# Reading a Binder Against a DUF4440 Domain, One Mutation at a Time

## The target and its site

Our target was a DUF4440 domain-containing protein from Bacillota, and the binder was a small helical protein of 94 residues. No laboratory test stands behind this account: the structures, and every effect on binding, were computed by a model.

Target sequence: MKDAIQTSKTIWNAMHEENKEALETYIMPNAWFVHMGITADRDEEIAIIMKRGIVYDTINIEKQEVNTVGPVTFVYSKMKLTAIVNGQSVTNPFVVTEAYIEEEGKLRLASMSYTRINY

The site had three parts. One was a greasy patch on the target's strands, including Leu81, Ala83, Val85, Val90 and Phe94, with Ile54 beside it. Next to that lay a helix offering Glu44, Ile48 and Lys51. The rim included His35, Met36, Arg116 and the loop residues Gly53, Asn86 and Gly87.

Starting binder sequence: GLSLRELAKLYLSQYSKKEVKVLLTLYIAFLMNDDDDDEEFYEEIMEELQNDELTEEEIREKGAEFLLELAERSGGSGGAASFLDAIKKSFNLN

In silico complex, binder last:
């Protein structure tokens, strides 16, 4: 069984490598992703990645903190994301809140919420 | 050849209505800055993204307009060229 930080890194690597099979393996089919107040389900998020609507060119995870609350393990990932969006390469800082549940001995992502850091 | 607007609409045709809303939200999340004079423009896009009554074609029309304006505002003189490059890569246009 992988720990939450390892599962988190596996998912981020899959987003970088555009690995659909890994994303579907480690993300619950009914998981939600939140971006600036808009919610995407798993398949919508994966579709945007696979169609290169956003290209995660560099994922620089600076710090990860783990907090388990009941059946949910949270990973708070502070990072700088360099992404290609609308033809532009931009780097932005985020704290991403990742919620994991254990299902049949495996951690799978149930929710991911992106909070952009405004310095 | 296809105009930039026609290319933008073609690019968005690969996405469902909900996917276009998510895509444009991602673009705003990465392109918007607190010091940006374009804050009203980004607020307009966010307001449009909340309109659940838009048809799929209306979302694509508005989305194409927003993509072109985002490219112009974020890329300066090179924004349209960068946007065109991204579309060509998406469709392997040669």
């Amino acid at each position: 069984m992988k720990d939450a930080i390892q599962t988190s890194k596996t998912i981020w690597n899959a987003m970088h490598e555009e690995n659909k099979e890994a994303l579907e393996t480690y993300i619950m089919p009914n998981a939600w992703f939140v971006h600036m107040g808009i919610t995407a389900d798993r398949d919508e998020e994966i579709a945007i990645i696979m169609k290169r609507g956003i290209v995660y060119d560099t994922i620089n995870i600076e710090k990860q903190e783990v907090n388990t609350v009941g059946p949910v393990t949270f990973v708070y990932s502070k990072m700088k994301l360099t992404a290609i969006v609308n033809g532009q390469s931009v780097t932005n800082p985020f704290v991403v809140t990742e919620a994991y549940i254990e299902e049949e001995g495996k951690l799978r992502l149930a929710s991911m919420s992106y909070t952009r850091i405004n310095y | 050849g296809l105009s930039l607007r026609e290319l933008a609409k073609l690019y968005l045709s690969q996405y469902s209505k909900k996917e276009v809303k998510v895509l444009l939200t991602l673009y705003i999340a990465f392109l918007m800055n607190d010091d940006d004079d374009d804050e009203e423009f980004y607020e307009e896009i966010m307001e449009e993204l909340q309109n659940d009554e838009l048809t799929e074609e209306e979302i694509r029309e508005k989305g194409a307009e927003f993509l072109l304006e985002l490219a112009e505002r974020s890329g300066g003189s090179g924004g349209a060229a960068s946007f065109l490059d991204a579309i060509k890569k998406s469709f392997n246009l040669n």

The binder's second helix did most of the work. Its Phe30 sat on the greasy patch, Leu26 touched target His35, Ile48 and Ile54, and Lys18 paired with target Glu44. Each variant below was compared with the working design, which was replaced only when a variant ranked higher.

## The helix 2 entrance and the Asn86 loop

The first variant carried Glu19→Ala, Phe83→Trp and Ala86→Phe. It ranked level with the working design, which stayed as it was. Ala19 lost the salt bridge to target Lys51, while Trp83 gained a hydrogen bond to target Asn86 and Phe86 now touched Asn86 and Gly87. Perhaps the lost charge pairing and the new loop contacts offset each other; with three mutations together, we can't apportion it.

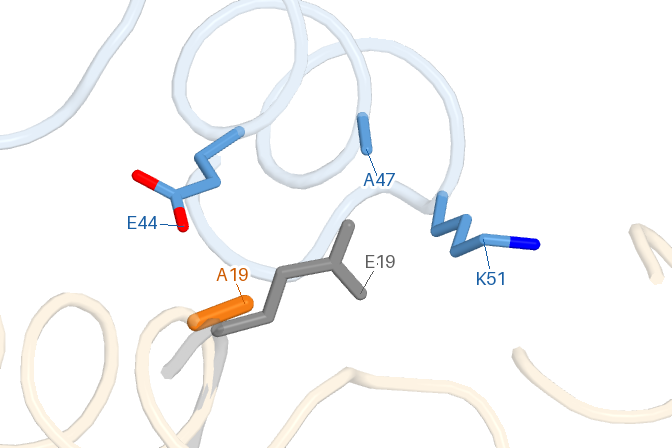
Close-up of Glu19→Ala, with the old side chain in gray, the new one in orange and target residues Glu44, Ala47 and Lys51 in blue. Only one of the repeated predictions is pictured each time, with dashes for its possible hydrogen bonds; only those that persist from model to model count as bonds in the text.

## The greasy patch and its neighbors

Next came Leu26→Phe, Phe30→Ile and Ser74→Ala. This variant ranked lower, so the working design was kept. Phe26 gave up target His35 and Ile48 for Tyr56 and Ala83. Ile30 gained a backbone hydrogen bond to target Asn92 but no longer reached Ile54 or Val85. Ala74 changed little. A likely reason is that the smaller Ile30 covered less of the patch, though Phe26 may share the blame.

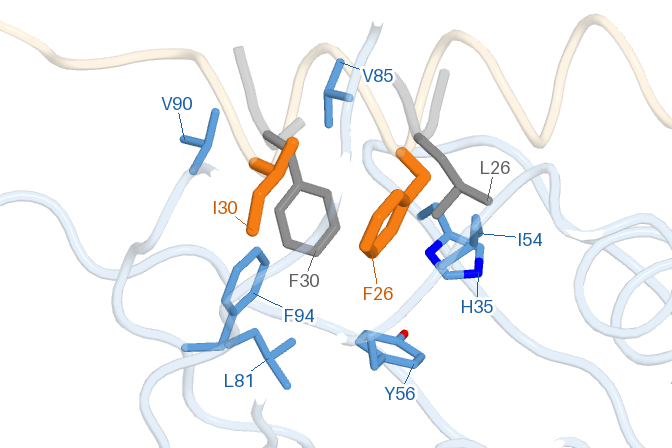
Close-up of Phe30→Ile and Leu26→Phe, with target residues His35, Ile54, Tyr56, Leu81, Val85, Val90 and Phe94.

Position 30 came up again with Phe30→Asn, alongside Leu67→Thr. The pair was predicted to destabilize the complex strongly, and it was not carried forward. Asn30 formed a hydrogen bond with target Asn92, but of all Phe30's greasy contacts only Val90 remained. Thr67 also lost the backbone hydrogen bond to target Asn86. A polar side chain probably suited this oily surface poorly, but the two mutations were not separated.

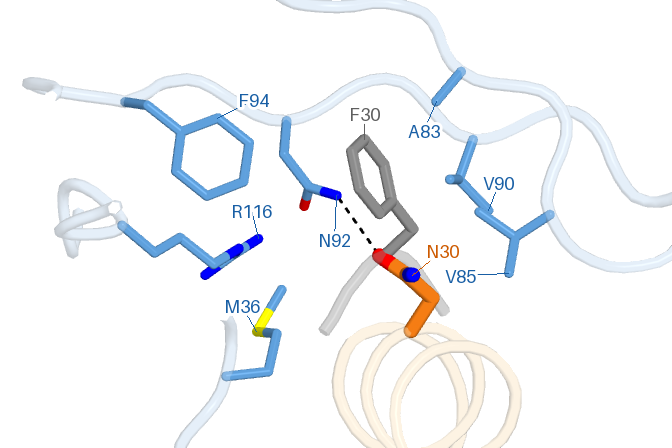
Close-up of Phe30→Asn, with target residues Met36, Ala83, Val85, Val90, Asn92, Phe94 and Arg116.

Another variant combined Lys18→Tyr, Leu26→Ala and Ser90→Trp. It ranked far lower, and the working design stood. The model could not place this binder reliably, so there were no new contacts to interpret. What we can say is that Tyr18 could not keep Lys18's charge pairing with target Glu44, and that Ala26 had much less greasy surface than Leu26. Either may have contributed.

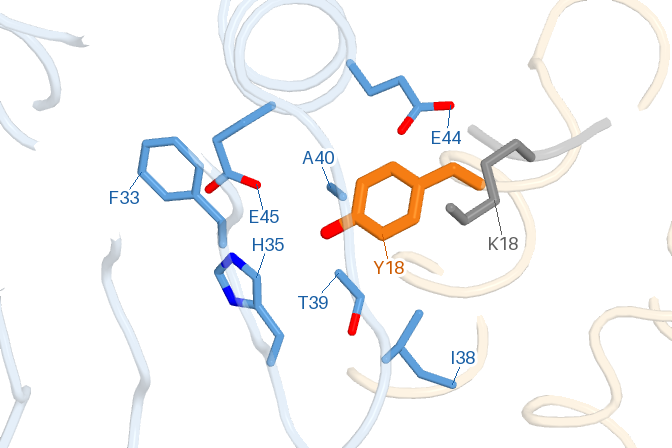
Close-up of Lys18→Tyr, with target residues Phe33, His35, Ile38, Thr39, Ala40, Glu44 and Glu45.

Then came Lys18→Ile, Phe30→Val and Leu67→Asp together. Again the variant ranked far lower and was set aside, and again its placement was too uncertain to read contacts from. Three familiar features were disturbed at once: the positive charge facing target Glu44, the large aromatic ring on the patch, and the greasy residue near target Asn86. The loss plausibly reflected some mix of these.

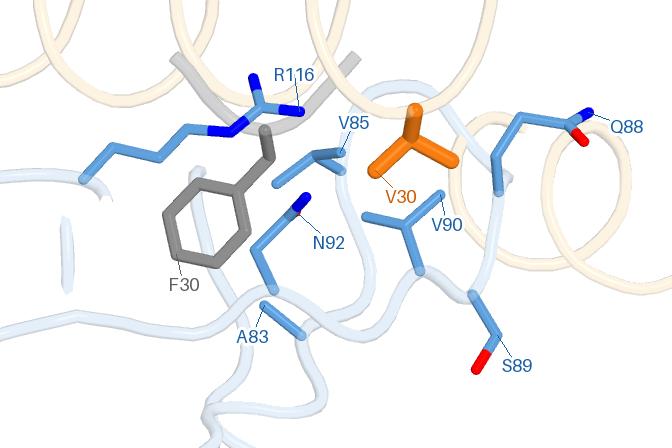
Close-up of Phe30→Val, the variant laid onto the earlier design's pose, with target residues Ala83, Val85, Gln88, Ser89, Val90, Asn92 and Arg116.

Val22→Phe and Leu26→Tyr put two larger side chains on the same helix. This variant, too, was predicted to destabilize the complex by a wide margin, leaving the working design unchanged. Phe22 actually gained contacts with target His35 and Ile38, while Tyr26 lost Ile48. The contact list doesn't account for so large a drop; crowding from the added bulk is one possible reading.

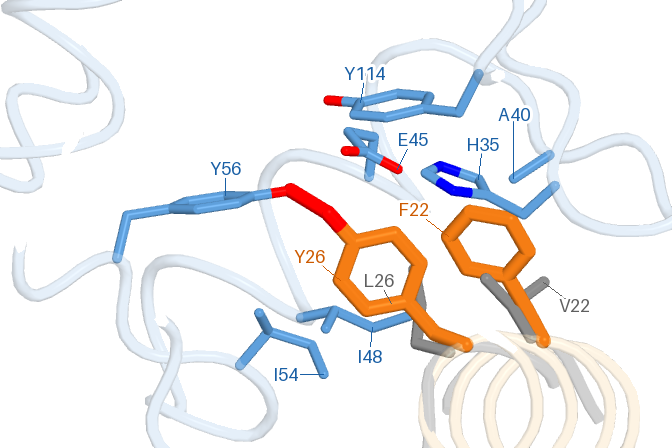
Close-up of Val22→Phe and Leu26→Tyr, with target residues His35, Ala40, Glu45, Ile48, Ile54, Tyr56 and Tyr114.

## Tyr27 and the Asn86 loop

Tyr27 sat between the patch and the loop. Tyr27→Arg was tried with Ser82→Thr, and the variant ranked far lower; it was not kept. Arg27 still made a hydrogen bond to the backbone of target Gly53 and still touched Val85, but its contact with Asn86 was replaced by one with Ile54. Thr82 stayed against target Gly87. Elsewhere, backbone hydrogen bonds from binder residues 29 and 67 disappeared. Swapping an aromatic ring for a charged chain may have disturbed the fit.

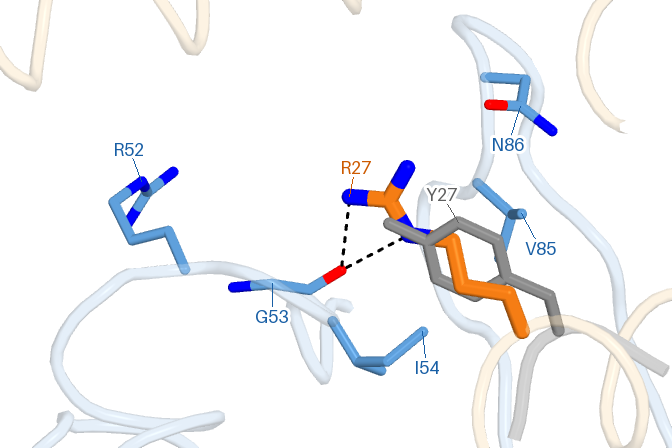
Close-up of Tyr27→Arg, with target residues Arg52, Gly53, Ile54, Val85 and Asn86.

Tyr27→Arg returned with Lys18→Arg and Phe83→Met. The result ranked lower, though not by the wide margin just seen, and the working design remained. Arg18 preserved every contact of Lys18, as its matching charge would allow. Arg27 gained a hydrogen bond to target Asn86. Met83, however, had no steady contact with the target, and Tyr15 lost its hydrogen bond to the Gly53 backbone. Those losses may have outweighed the gain, but no single mutation could be singled out.

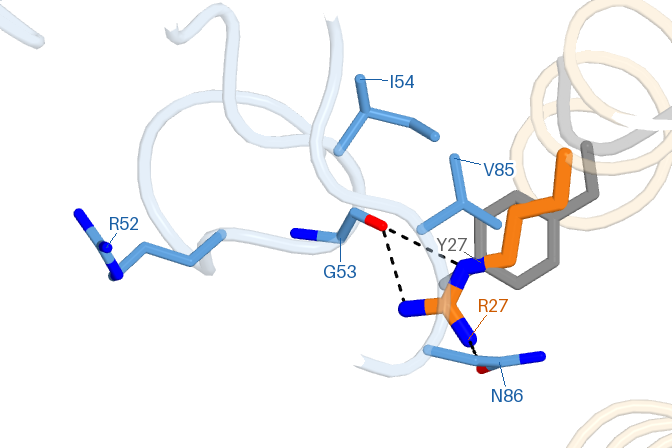
Close-up of Tyr27→Arg in this second variant, with target residues Arg52, Gly53, Ile54, Val85 and Asn86.

Phe83→Leu was tested alone. It ranked higher and became the working design, so here the credit belonged to a single mutation. Leu83 rested against target Asn86 just as Phe83 had, and the binder's Tyr27 gained contact with target Gly53. A smaller, non-aromatic side chain may have sat more easily by this loop, but the contacts barely hint at why.

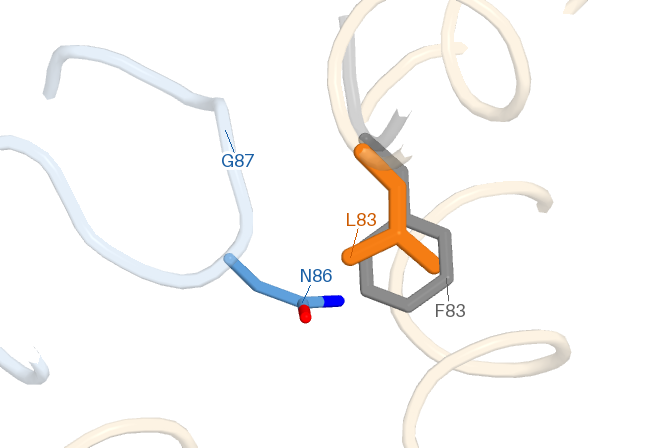
Close-up of Phe83→Leu, with target residues Asn86 and Gly87.

## The His35 rim and the helix beside it

From that design, Thr25→Ala, Ala29→Glu and Leu93→Gln were combined. The variant was predicted to stabilize the complex and became the working design. Ala25 kept Thr25's contacts with target His35 and Ile38, and Gln93 stayed against Arg52. The clearest change was at Glu29, which formed a hydrogen bond with target His35 and added contacts with Phe94 and Tyr114, while its backbone still bonded to Arg116. That new polar contact probably helped, though the three mutations were never separated.

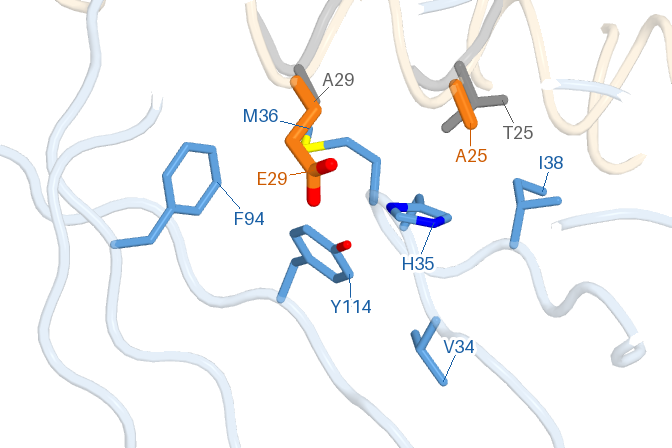
Close-up of Ala29→Glu and Thr25→Ala, with target residues Val34, His35, Met36, Ile38, Phe94 and Tyr114.

Leu26→Ile and Leu67→Met followed, and this variant also ranked higher, becoming the working design. Both new residues kept the contacts of the old ones, as similarly greasy side chains might. Around them, the binder's Tyr11 gained hydrogen bonds to the backbones of target Lys51 and Gly53, while Glu19 lost its salt bridge to Lys51 and Tyr27 let go of Gly53. That mixed exchange doesn't clearly explain the gain.

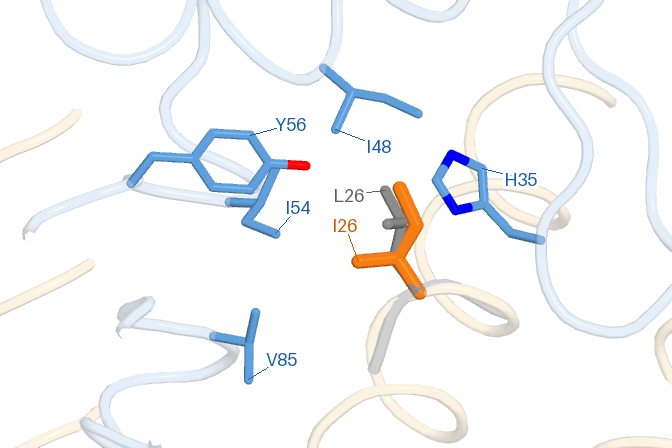
Close-up of Leu26→Ile, with target residues His35, Ile48, Ile54, Tyr56 and Val85.

Val22→Ile and Ala86→His came next. The variant ranked about even, and nothing was carried forward. Ile22 added contact with target Glu44, His86 touched Asn86 and Gly87, and Glu19 regained its salt bridge. Against that, Tyr11 lost both of its hydrogen bonds. Gains and losses may simply have balanced.

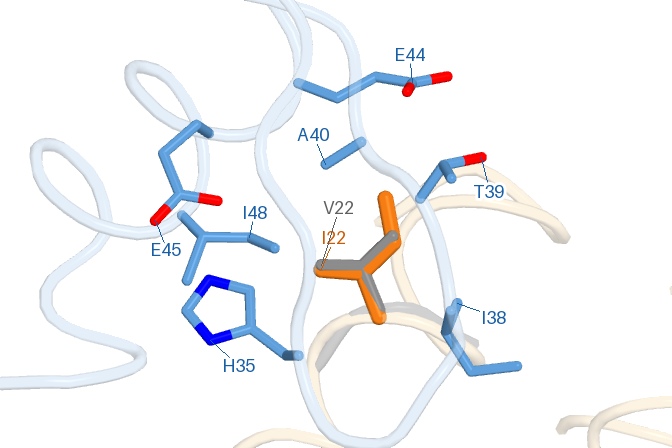
Close-up of Val22→Ile, with target residues His35, Ile38, Thr39, Ala40, Glu44, Glu45 and Ile48.

## The edges of the interface

Tyr15→Phe, made alone, left the ranking essentially unchanged, and the working design was kept. Phe15 held the same contacts with target Ile48 and Lys51. The ring was retained and only a hydroxyl removed, which suggests that this polar group mattered little here.

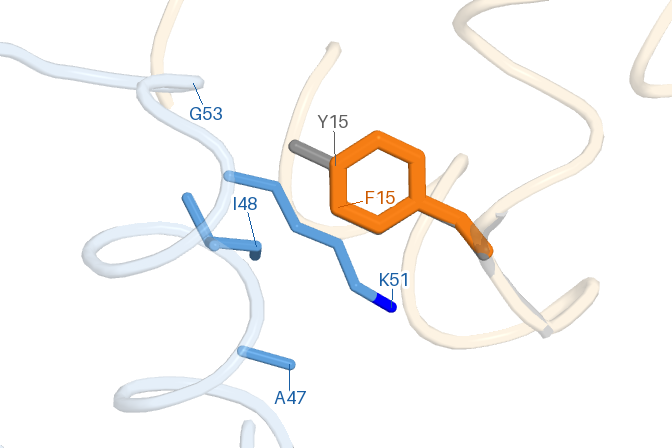
Close-up of Tyr15→Phe, with target residues Ala47, Ile48, Lys51 and Gly53.

Ser74→Ala, also alone, made no real difference to the predicted ranking and was not adopted. Ala74 still touched target Gln88. Here too, losing a small hydroxyl seemed to cost nothing.

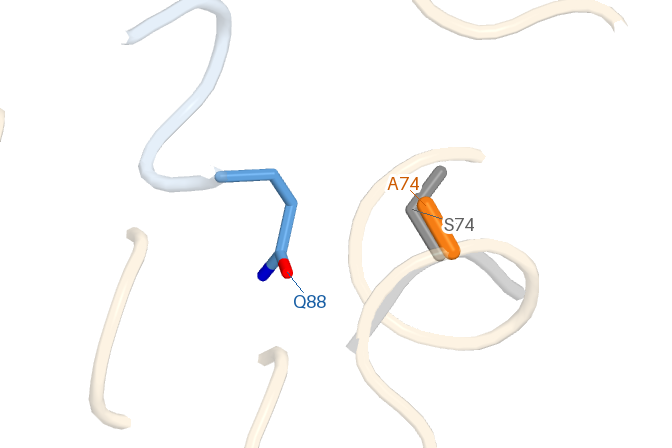
Close-up of Ser74→Ala, with target residue Gln88.

Glu39→Ala was paired with a second look at Ala86→His. The variant came out level, and the working design stayed put. Residue 39 had no steady contact with the target before or after, so little change was expected from it. His86 again reached target Asn86 and Gly87, and again Tyr11's two hydrogen bonds vanished, which may have cancelled the benefit.

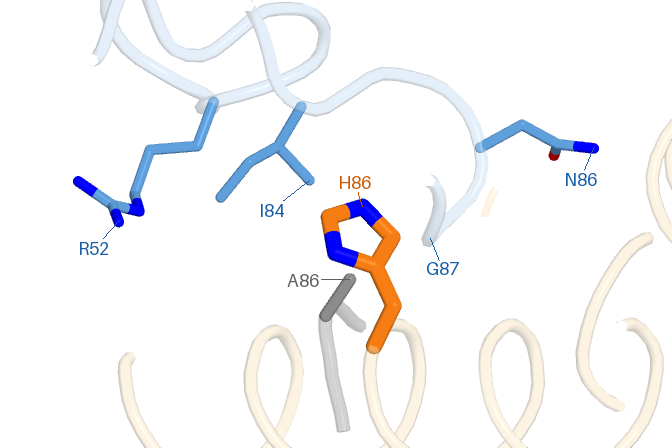
Close-up of Ala86→His, with target residues Arg52, Ile84, Asn86 and Gly87.

Ile28→Val and Met32→Gly trimmed two side chains near target Met36 and Arg116. The ranking hardly moved, and the variant was passed over. Val28 had only a light contact with Met36, yet Gly32 kept the hydrogen bond to Arg116, since the binder's backbone made it. That may be why the trimming was tolerated.

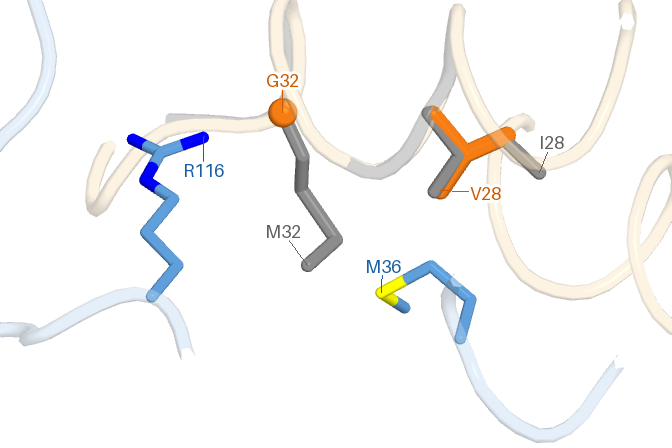
Close-up of Ile28→Val and Met32→Gly, with target residues Met36 and Arg116.

## Charge at positions 29, 18, 67 and 93

Glu29→Asp, tested alone, kept the charge on a shorter side chain. It ranked on a par with the working design, which was retained. Asp29 lost the hydrogen bond to target His35 and the contact with Tyr114, but it still touched Met36 and Phe94, and its backbone still bonded to Arg116. What remained was apparently enough, so the His35 hydrogen bond alone was probably not decisive.

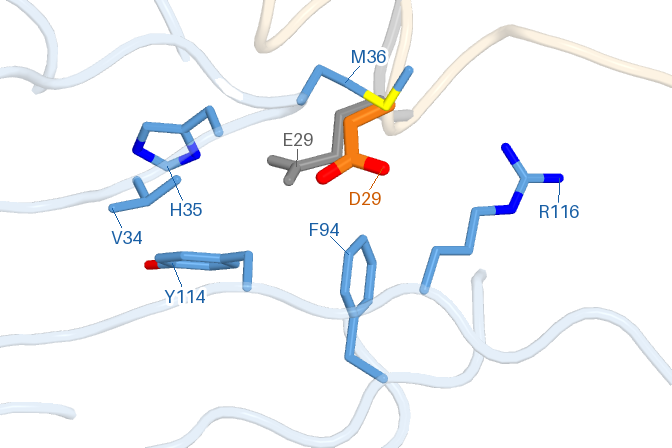
Close-up of Glu29→Asp, with target residues Val34, His35, Met36, Phe94, Tyr114 and Arg116.

Lys18→Glu, Met67→Arg and Gln93→Arg changed charge at three places. The variant ranked far lower and was rejected, and the model could not settle on a placement for it. Glu18 would have faced target Glu44, and Arg93 would have neighbored target Arg52. Like charges repel, which is a plausible reason, though the three mutations could not be told apart.

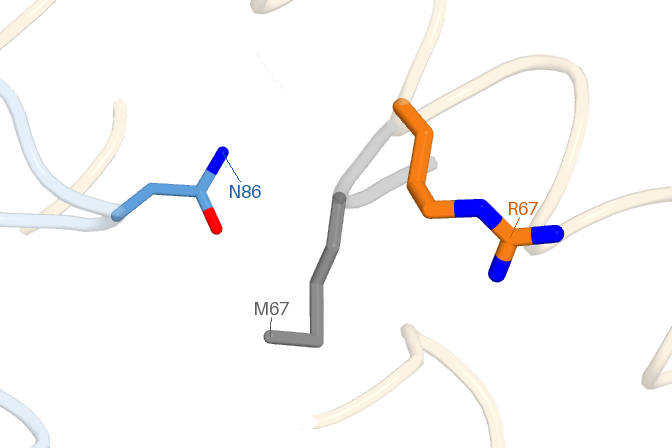
Close-up of Met67→Arg, the variant laid onto the earlier design's pose, with target residue Asn86.

## The design that stood at the end

The best design was therefore the one carrying Leu83, Ala25, Glu29, Gln93, Ile26 and Met67. It ranked far higher than the starting binder, and its predicted interface was a confident one.

Final binder sequence: GLSLRELAKLYLSQYSKKEVKVLLAIYIEFLMNDDDDDEEFYEEIMEELQNDELTEEEIREKGAEFMLELAERSGGSGGAASLLDAIKKSFNQN

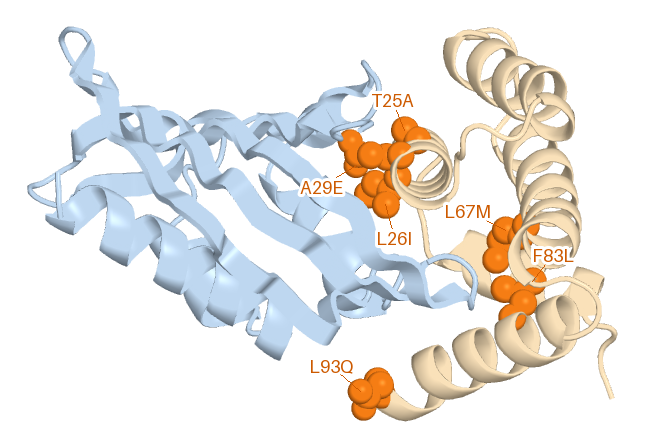
The whole final complex, with the target in pale blue, the binder in pale orange and the side chains that differ from the start as orange spheres.

## What this target wants from a binder

The predictions favored a greasy helix 2 laid across the strands, with Phe30 at its center. Ile, Val and Asn at position 30 all appeared in variants that ranked lower, always with companions, so the case for a large aromatic there is strong but not isolated. At position 26, Leu and Ile both served well; Phe, Tyr and Ala appeared only in losing combinations. Val or Ile suited position 22, while Phe came with a large loss.

Position 18 called for a positive charge facing target Glu44. Tyr, Ile and Glu there all accompanied large losses, whereas Arg kept the contacts, although its variant also ranked lower. Tyr27 looked worth keeping, since both variants with Arg fell. An acidic residue at position 29 looked useful beside the His35 rim, and Asp did as well as Glu.

By the Asn86 loop, Leu83 had the cleanest support of all, having been tested alone. Position 67 favored Leu or Met; Thr, Asp and Arg arrived only in variants that fell far.

The edges were more forgiving: Phe15 and Ala74 each held level alone. Above all, the predictions advised against polar or undersized residues on the greasy patch, and against a negative charge facing Glu44.